The target is a HigA2-like helix-turn-helix domain-containing protein.

Target sequence: MKKKIEYTESCGNVFADLGVDAPDEMLAKSRLALEVLKIIKNRKLTQAQAAKILDTDQSQISILKTGDCLQRFTFDRLLSWLTKLDRDVTLTVRHKPRNHESGLLEVSV

Starting nanobody, numbered sequentially along its chain: QVQLQESGGGLVQAGGSLRLSCAASGSDFEDVLWTWYRQAPGKQREWVATMILGDGAFYASSVEGRFTLSRDNAKNTVYLQMNSLKPEDTAVYYCNLYRDGEDYWGQGTQVTVSS

A model of the two together, with the target as the first chain:
């Protein structure tokens, strides 16, 4: 197992340093992250209990809380975590309206 | 139920600074996302910055290093400190609060940066 490689990529405050060019993606991830954290809080799970349910370690939950490495969380991971927390996730793709420059990525919980 | 009031907009010369405020009335705001958007005349609304739990924040690349989010939990208020302002920062700035699947919007505050 290459645990050392994963830890050496700790981000600190990467978003503050570099800015964000894909705001729809980051906003969508932020809303998913907030939902994960809200469920953990409402179920009164400790970080250790939540890490066990999510099949991850406590540091990943701490990082999620601060948002410091949110860009490194994939949608796959966040969606998988929601299903492990007993949420149904439905993805809907629709044709964009003509007045949009490009398609919109949005999360509504 | 939740009402947002933006303030702090105005006219400023390029290179100047302004601090926008967004004060929320109503209930406790522990688990929320605070977002600033802006909209220039004839343009689509664009994202500026978001503050998540704790003091983590993300900024659009066009404002990174110049704009800073902060909050005062005692006043249920978020601030956007805008430094080194440019004419392209001219827009109506809107505060958004996301809580429990709902978006709440302020009325907007005008920022005008003259050259």

All structures and mutation effects described here are inferred from computational predictions, and none is measured.

## Variant 1: positions 30, 59 and 103

Assuming the binder acquires E30→D/Y59→Q/D103→W, the complex is predicted to be far less stable. In the parent, here the starting design, CDR1 residue E30 forms a salt bridge with target K41, and CDR3 residue D103 forms another with target R31. Y59, in CDR2, hydrogen-bonds backbone to backbone with target V20. Shortening one acid and removing the other could weaken both bridges, but the variant has no reliable pose and the causes cannot be separated.

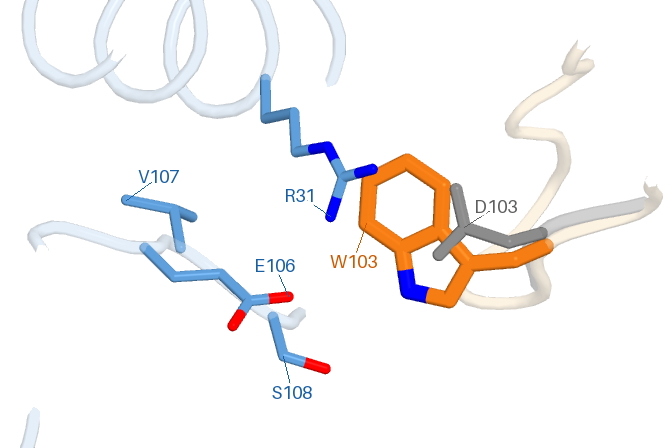
D103→W overlaid on the parent's pose near target R31, E106, V107 and S108, with the old side chain gray, the new one orange and target residues blue. Only one of the repeated predictions is pictured each time, with dashes for its possible hydrogen bonds; the text goes by what most predictions agree on, which may be fewer bonds.

## Variant 2: position 32

Think of V32→Y as a large downgrade to predicted binding. The parent's V32, in CDR1, only grazes target L34, and with tyrosine the model finds no convincing arrangement of the complex. So marginal a contact does not explain the loss.

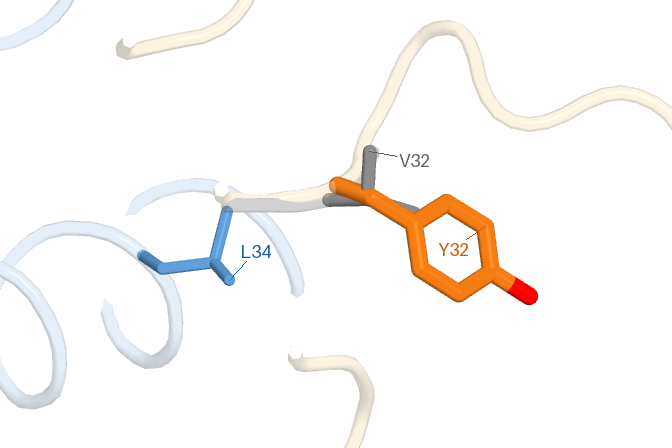
V32→Y overlaid on the parent's pose beside target L34.

## Variant 3: position 98

The verdict on Y98→T is that it strongly destabilizes the modelled complex. Binder Y98, in CDR3, rests against R31 and L34 on a target helix. An aromatic ring can cover both a leucine and the aliphatic stem of an arginine, whereas threonine is probably too short. No dependable pose remains.

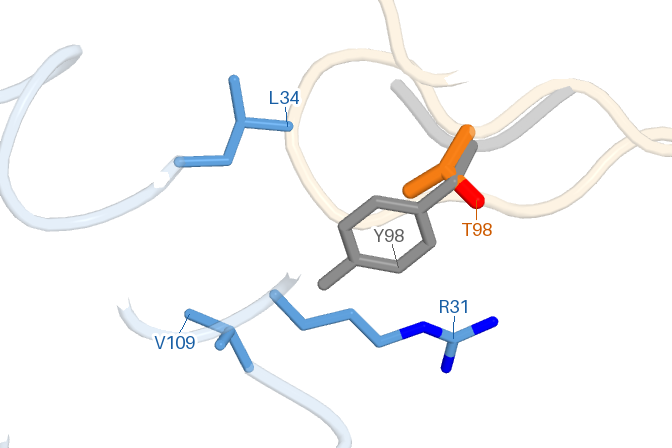
Y98→T overlaid on the parent's pose near target R31, L34 and V109.

## Variant 4: position 32 with threonine

V32→T seems to hurt predicted binding severely. Threonine nearly matches valine in shape, yet the binder, which only brushed target L34 here, can no longer be placed with confidence. Since tyrosine also fares badly, valine's compact, wholly nonpolar side chain may support the CDR1 loop itself.

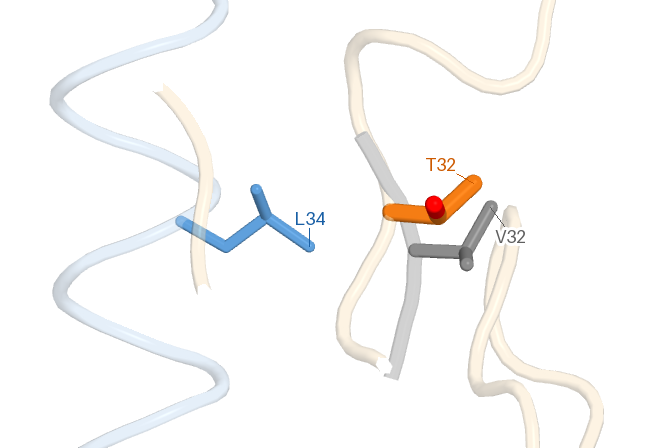
V32→T beside target L34.

## Variant 5: positions 33, 52 and 98

With L33→F/I52→Y/Y98→S, the complex is expected to be much less stable. In the parent, L33 of CDR1 lies against target S30, R31 and L34, and I52 of CDR2 meets S30. The variant, whose pose is uncertain, adds rings at both sites while removing the ring at binder position 98. That removal could suffice, judging by variant 3, so the other mutations cannot be assessed.

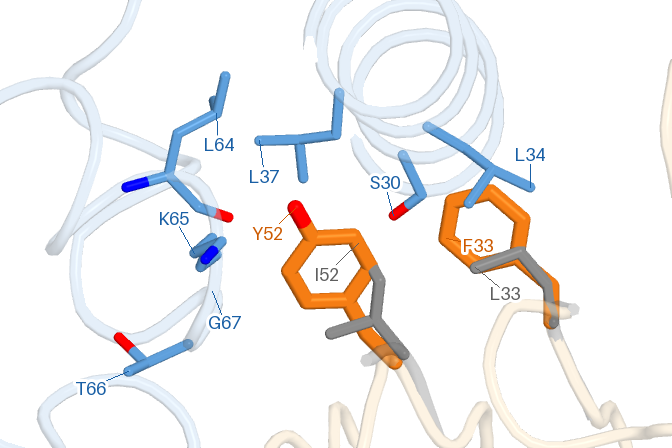
I52→Y and L33→F overlaid on the parent's pose near target S30, L34, L37 and L64 through G67.

## Variant 6: positions 59, 98 and 101

Y59→R/Y98→R/G101→M amounts to a major downgrade in predicted binding and leaves no trustworthy pose. An arginine at binder position 98 would trade ring packing for a positive charge near target R31, a plausible source of repulsion. The parent's backbone bond from Y59 to target V20 and the faint contact of CDR3 residue G101 with target V109 are also at stake, so blame stays unassigned.

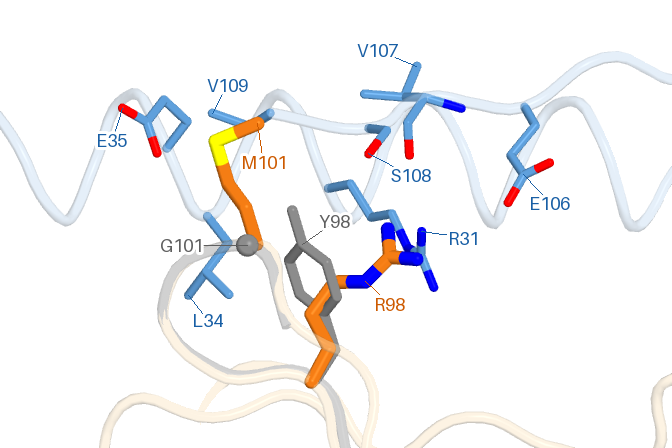
Y98→R and G101→M overlaid on the parent's pose near target R31, L34, E35 and E106 through V109.

## Variant 7: positions 31, 59 and 98

For D31→G/Y59→E/Y98→A, the computed verdict is strongly destabilizing. The parent's D31, in CDR1, both leans on target K41 and pairs with its charge. Glycine can do neither, and alanine is unlikely to replace the binder's Y98 ring against target R31 and L34. Either loss might explain why the model cannot settle on a pose, and the effect of Y59→E is hidden.

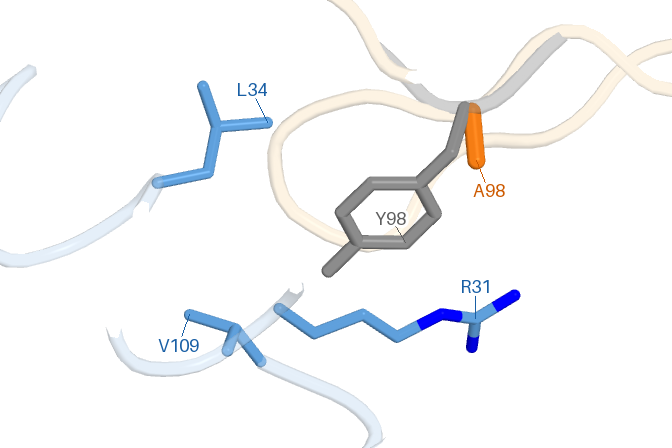
Y98→A overlaid on the parent's pose near target R31, L34 and V109.

## Variant 8: positions 33, 56 and 57

L33→I/G56→N/A57→T appears to help predicted binding. Binder I33 keeps leucine's contacts with target S30, R31 and L34. In CDR2, where G56 only skimmed target T66, N56 hydrogen-bonds to that residue's backbone and lies against target G67. Position 57 stays peripheral, exchanging a light touch on target A16 for one on N13. Elsewhere, binder W47 gains contact with target M26, while binder L53 loses target L37.

An amide suits the exposed backbone of a loop, making N56 a plausible contributor, though no variant isolates it. All three mutations pass into the new parent.

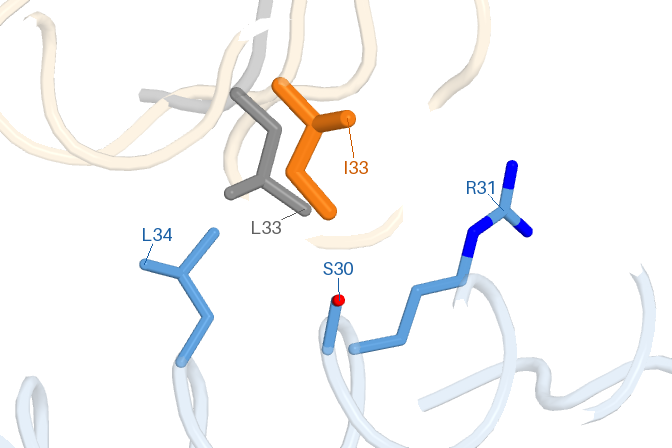
L33→I among target S30, R31 and L34.

## Variant 9: position 101

If the binder takes on G101→L, the modelled complex becomes far less stable. Glycine hardly reaches target V109, and leucine yields no credible pose. As methionine here also belonged to a poor variant, CDR3 may need glycine's backbone freedom or lack room for a large side chain.

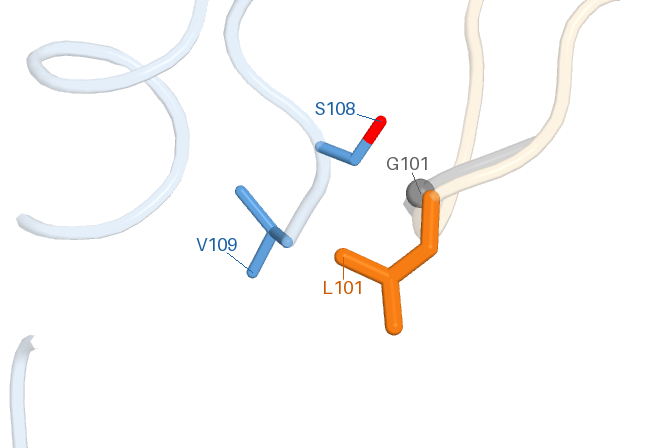
G101→L overlaid on the parent's pose near target S108 and V109.

## Variant 10: position 52

Consider I52→N a neutral mutation for predicted binding. In the current parent, I52 makes only glancing contact with target S30 and L70. Asparagine hydrogen-bonds to the S30 side chain, and binder N56 gains a bond to the backbone of target G67. These bonds may merely repay the cost of stripping water from polar groups. The parent keeps I52.

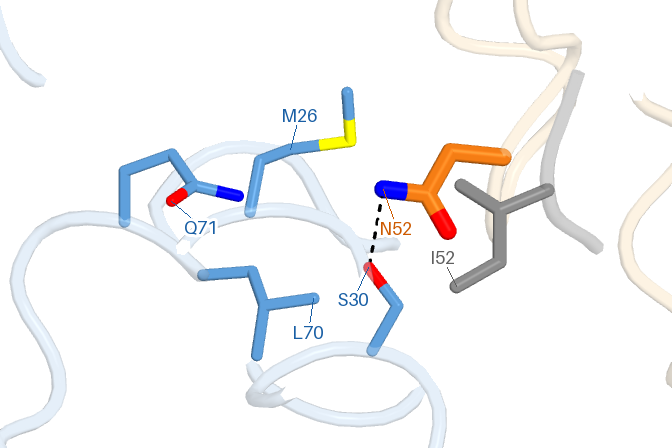
I52→N among target M26, S30, L70 and Q71.

## Variant 11: positions 29, 53 and 101

F29→L/L53→F/G101→I is judged highly destabilizing in the prediction, with no well-defined pose. In the parent, F29 of CDR1 has no persistent target contact, while L53 of CDR2 sits against target L34 and T66. Replacing binder G101 was already damaging alone in variant 9, so this result says little about a ring at position 53.

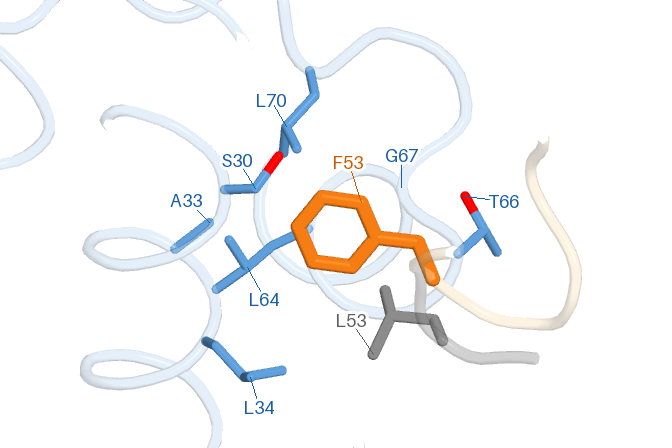
L53→F overlaid on the parent's pose near target S30, A33, L34, L64, T66, G67 and L70.

## Variant 12: position 57

T57→L looks very harmful to predicted binding. Binder T57 scarcely meets target N13, yet with leucine the placement of the binder becomes unreliable. The contacts offer no explanation, although the residues tolerated here, alanine and threonine, are both smaller.

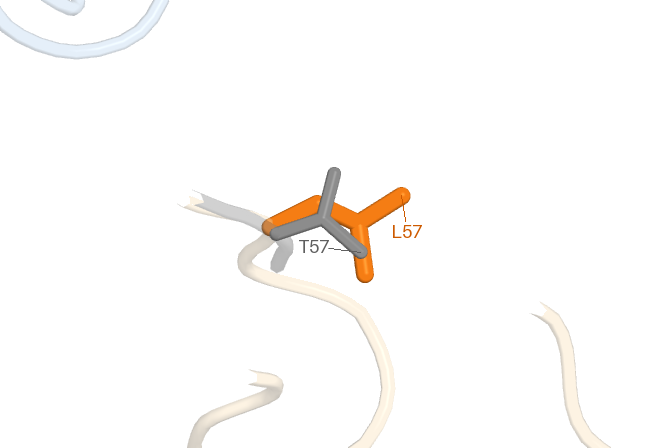
T57→L overlaid on the parent's pose, with no target residue close enough to be drawn.

## Variant 13: position 53

Once the binder carries L53→W, the complex is predicted to be more stable. Leucine touches target L34 and T66. Tryptophan keeps these, extends to target A33, L37, G67 and L70, and hydrogen-bonds to the backbone of target L64. Binder N56 also gains a bond to the backbone of target G67, and framework residue S61 comes to rest on target G19.

The indole seems to fill a largely nonpolar hollow between target helices that leucine only partly occupies, while its NH can satisfy a backbone carbonyl. This variant becomes the parent.

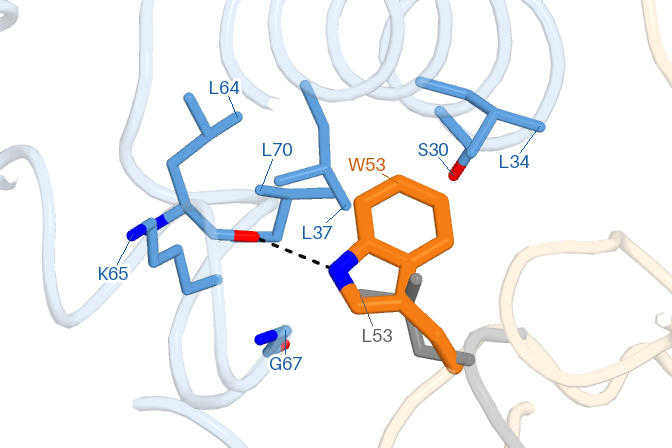
L53→W among target S30, L34, L37, L64, K65, G67 and L70.

## Variant 14: positions 33, 52 and 58

Regard I33→L/I52→L/F58→L as a downgrade to predicted binding. Binder position 33 keeps target S30 and R31 but loses L34. Position 52 gives up packing against target L70 for slight contacts with S30 and G67, and position 58, in CDR2, keeps target M26 but loses Q71.

The surroundings shift too. Binder T50 leaves target M26, and binder N56 loses its bonds to target T66 and G67. New contacts from binder W47, W53 and G54, to target L27, K65 and T66 respectively, apparently do not compensate. Since all three sites stay hydrophobic, shape probably matters, though no one mutation can be singled out. The parent stands.

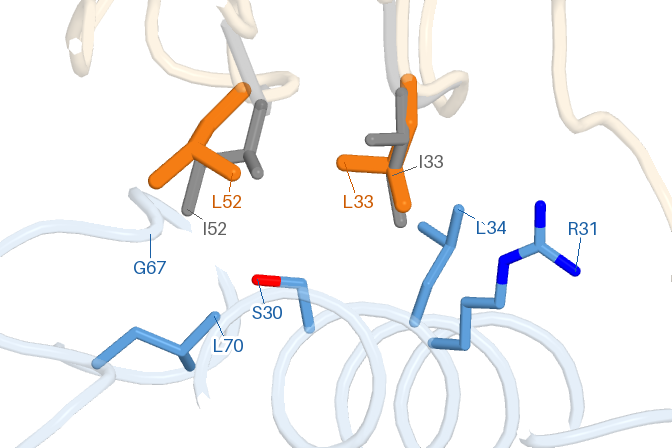
I33→L and I52→L among target S30, R31, L34, G67 and L70.

## Variant 15: position 31

The computed verdict on D31→S is destabilizing. Aspartate's salt bridge and packing with target K41 give way to a faint touch on target L34. Although binder W53 gains target S30, binder Y59 loses its backbone bond to target V20, and binder S61 loses target G19 and D21. The charge pair may therefore help position the binder across the whole interface.

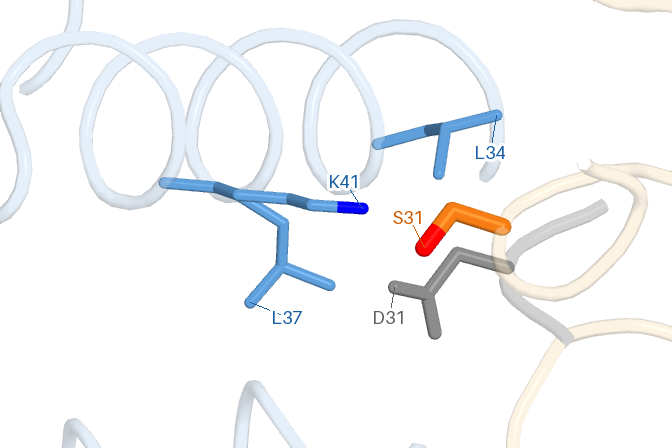
D31→S near target L34, L37 and K41.

## Variant 16: position 98 with histidine

Y98→H seems to damage predicted binding badly, leaving the pose unresolved. Histidine is aromatic but smaller and more polar than tyrosine, and presumably covers target R31 and L34 less well. Every variant that replaces binder Y98 fares poorly, which suggests a need for its broad, uncharged ring.

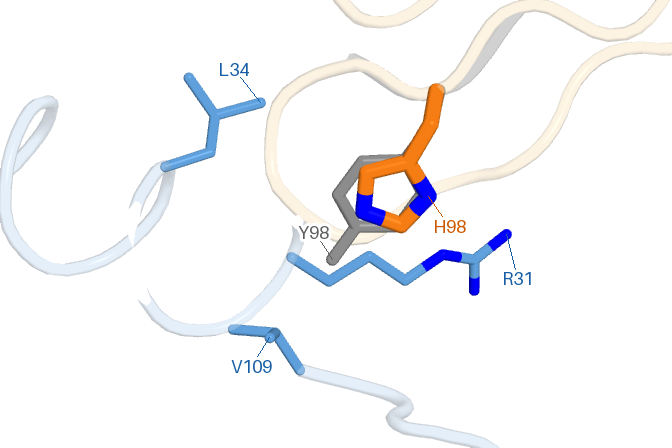
Y98→H overlaid on the parent's pose near target R31, L34 and V109.

## Variant 17: position 31 with glycine

Given D31→G alone, the complex is expected to be far less stable. Like serine, glycine forfeits the salt bridge to target K41, but this time no reliable pose survives. Added flexibility in CDR1 may account for the larger penalty.

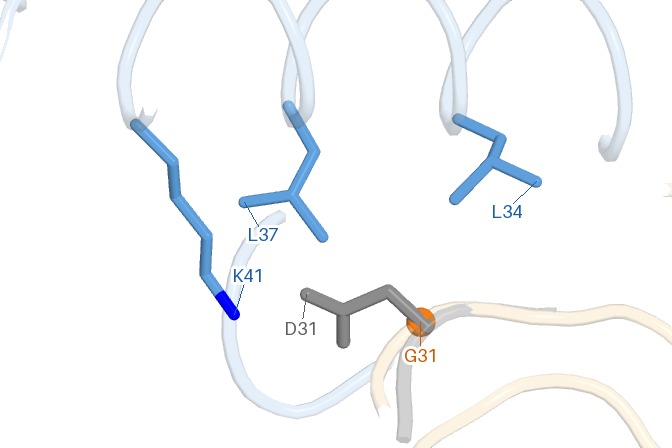
D31→G overlaid on the parent's pose near target L34, L37 and K41.

## Variant 18: position 59

Think of Y59→E as neutral for predicted binding. The binder's hydrogen bond to target V20 persists, as befits a bond made through the backbone. Binder D100 gains a salt bridge with target K38, while binder S61 loses contact with target G19. This tolerance suggests that the other mutations drove the loss in variant 7. The parent keeps Y59.

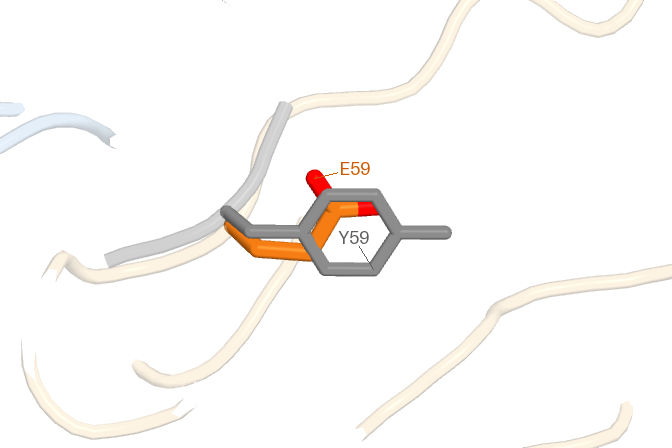
Y59→E, with no target residue close enough to be drawn.

## The resulting design

The best design overall is variant 13, which carries L33→I/L53→W/G56→N/A57→T. Its interface is modelled with confidence, and its predicted binding is far better than that of the starting nanobody.

Final sequence: QVQLQESGGGLVQAGGSLRLSCAASGSDFEDVIWTWYRQAPGKQREWVATMIWGDNTFYASSVEGRFTLSRDNAKNTVYLQMNSLKPEDTAVYYCNLYRDGEDYWGQGTQVTVSS

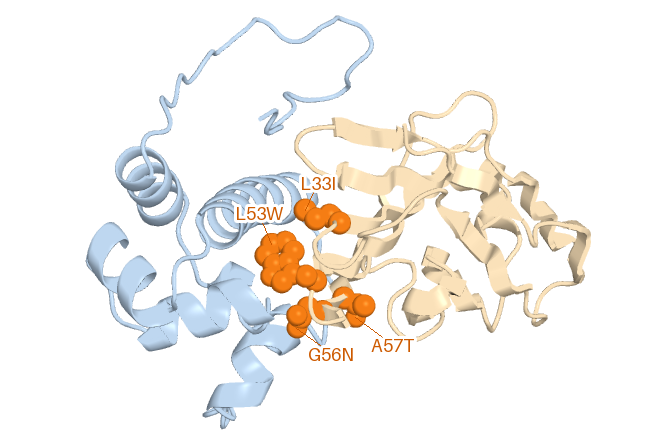
The whole final complex, with the target pale blue, the binder pale orange and the side chains that differ from the start shown as orange spheres.

## What the target wants

The predictions favor close, shape-matched packing along the target helix that carries M26 through K41. The clearest single gain is tryptophan at binder position 53, reaching target L34, L37 and L70 and bonding to the backbone of L64. Tyrosine at 98 and an aliphatic residue at 33, isoleucine in the best design, cover target R31 and L34. Binder W47, T50 and F58 gather around target M26.

Among polar contacts, the predictions favor an acid at binder position 31 for target K41. The best design also pairs D103 with target R31 and N56 with the backbone of target T66 and G67, though neither is tested alone. There is some latitude at binder position 52, which accepts asparagine, and at 59, which accepts glutamate.

The modelled results argue against replacing binder Y98, removing the charge of D31, or exchanging I33, I52 and F58 together for leucine. They also disfavor tyrosine or threonine at 32 and leucine at 57 or 101, so a position that scarcely touches the target is not necessarily free to change.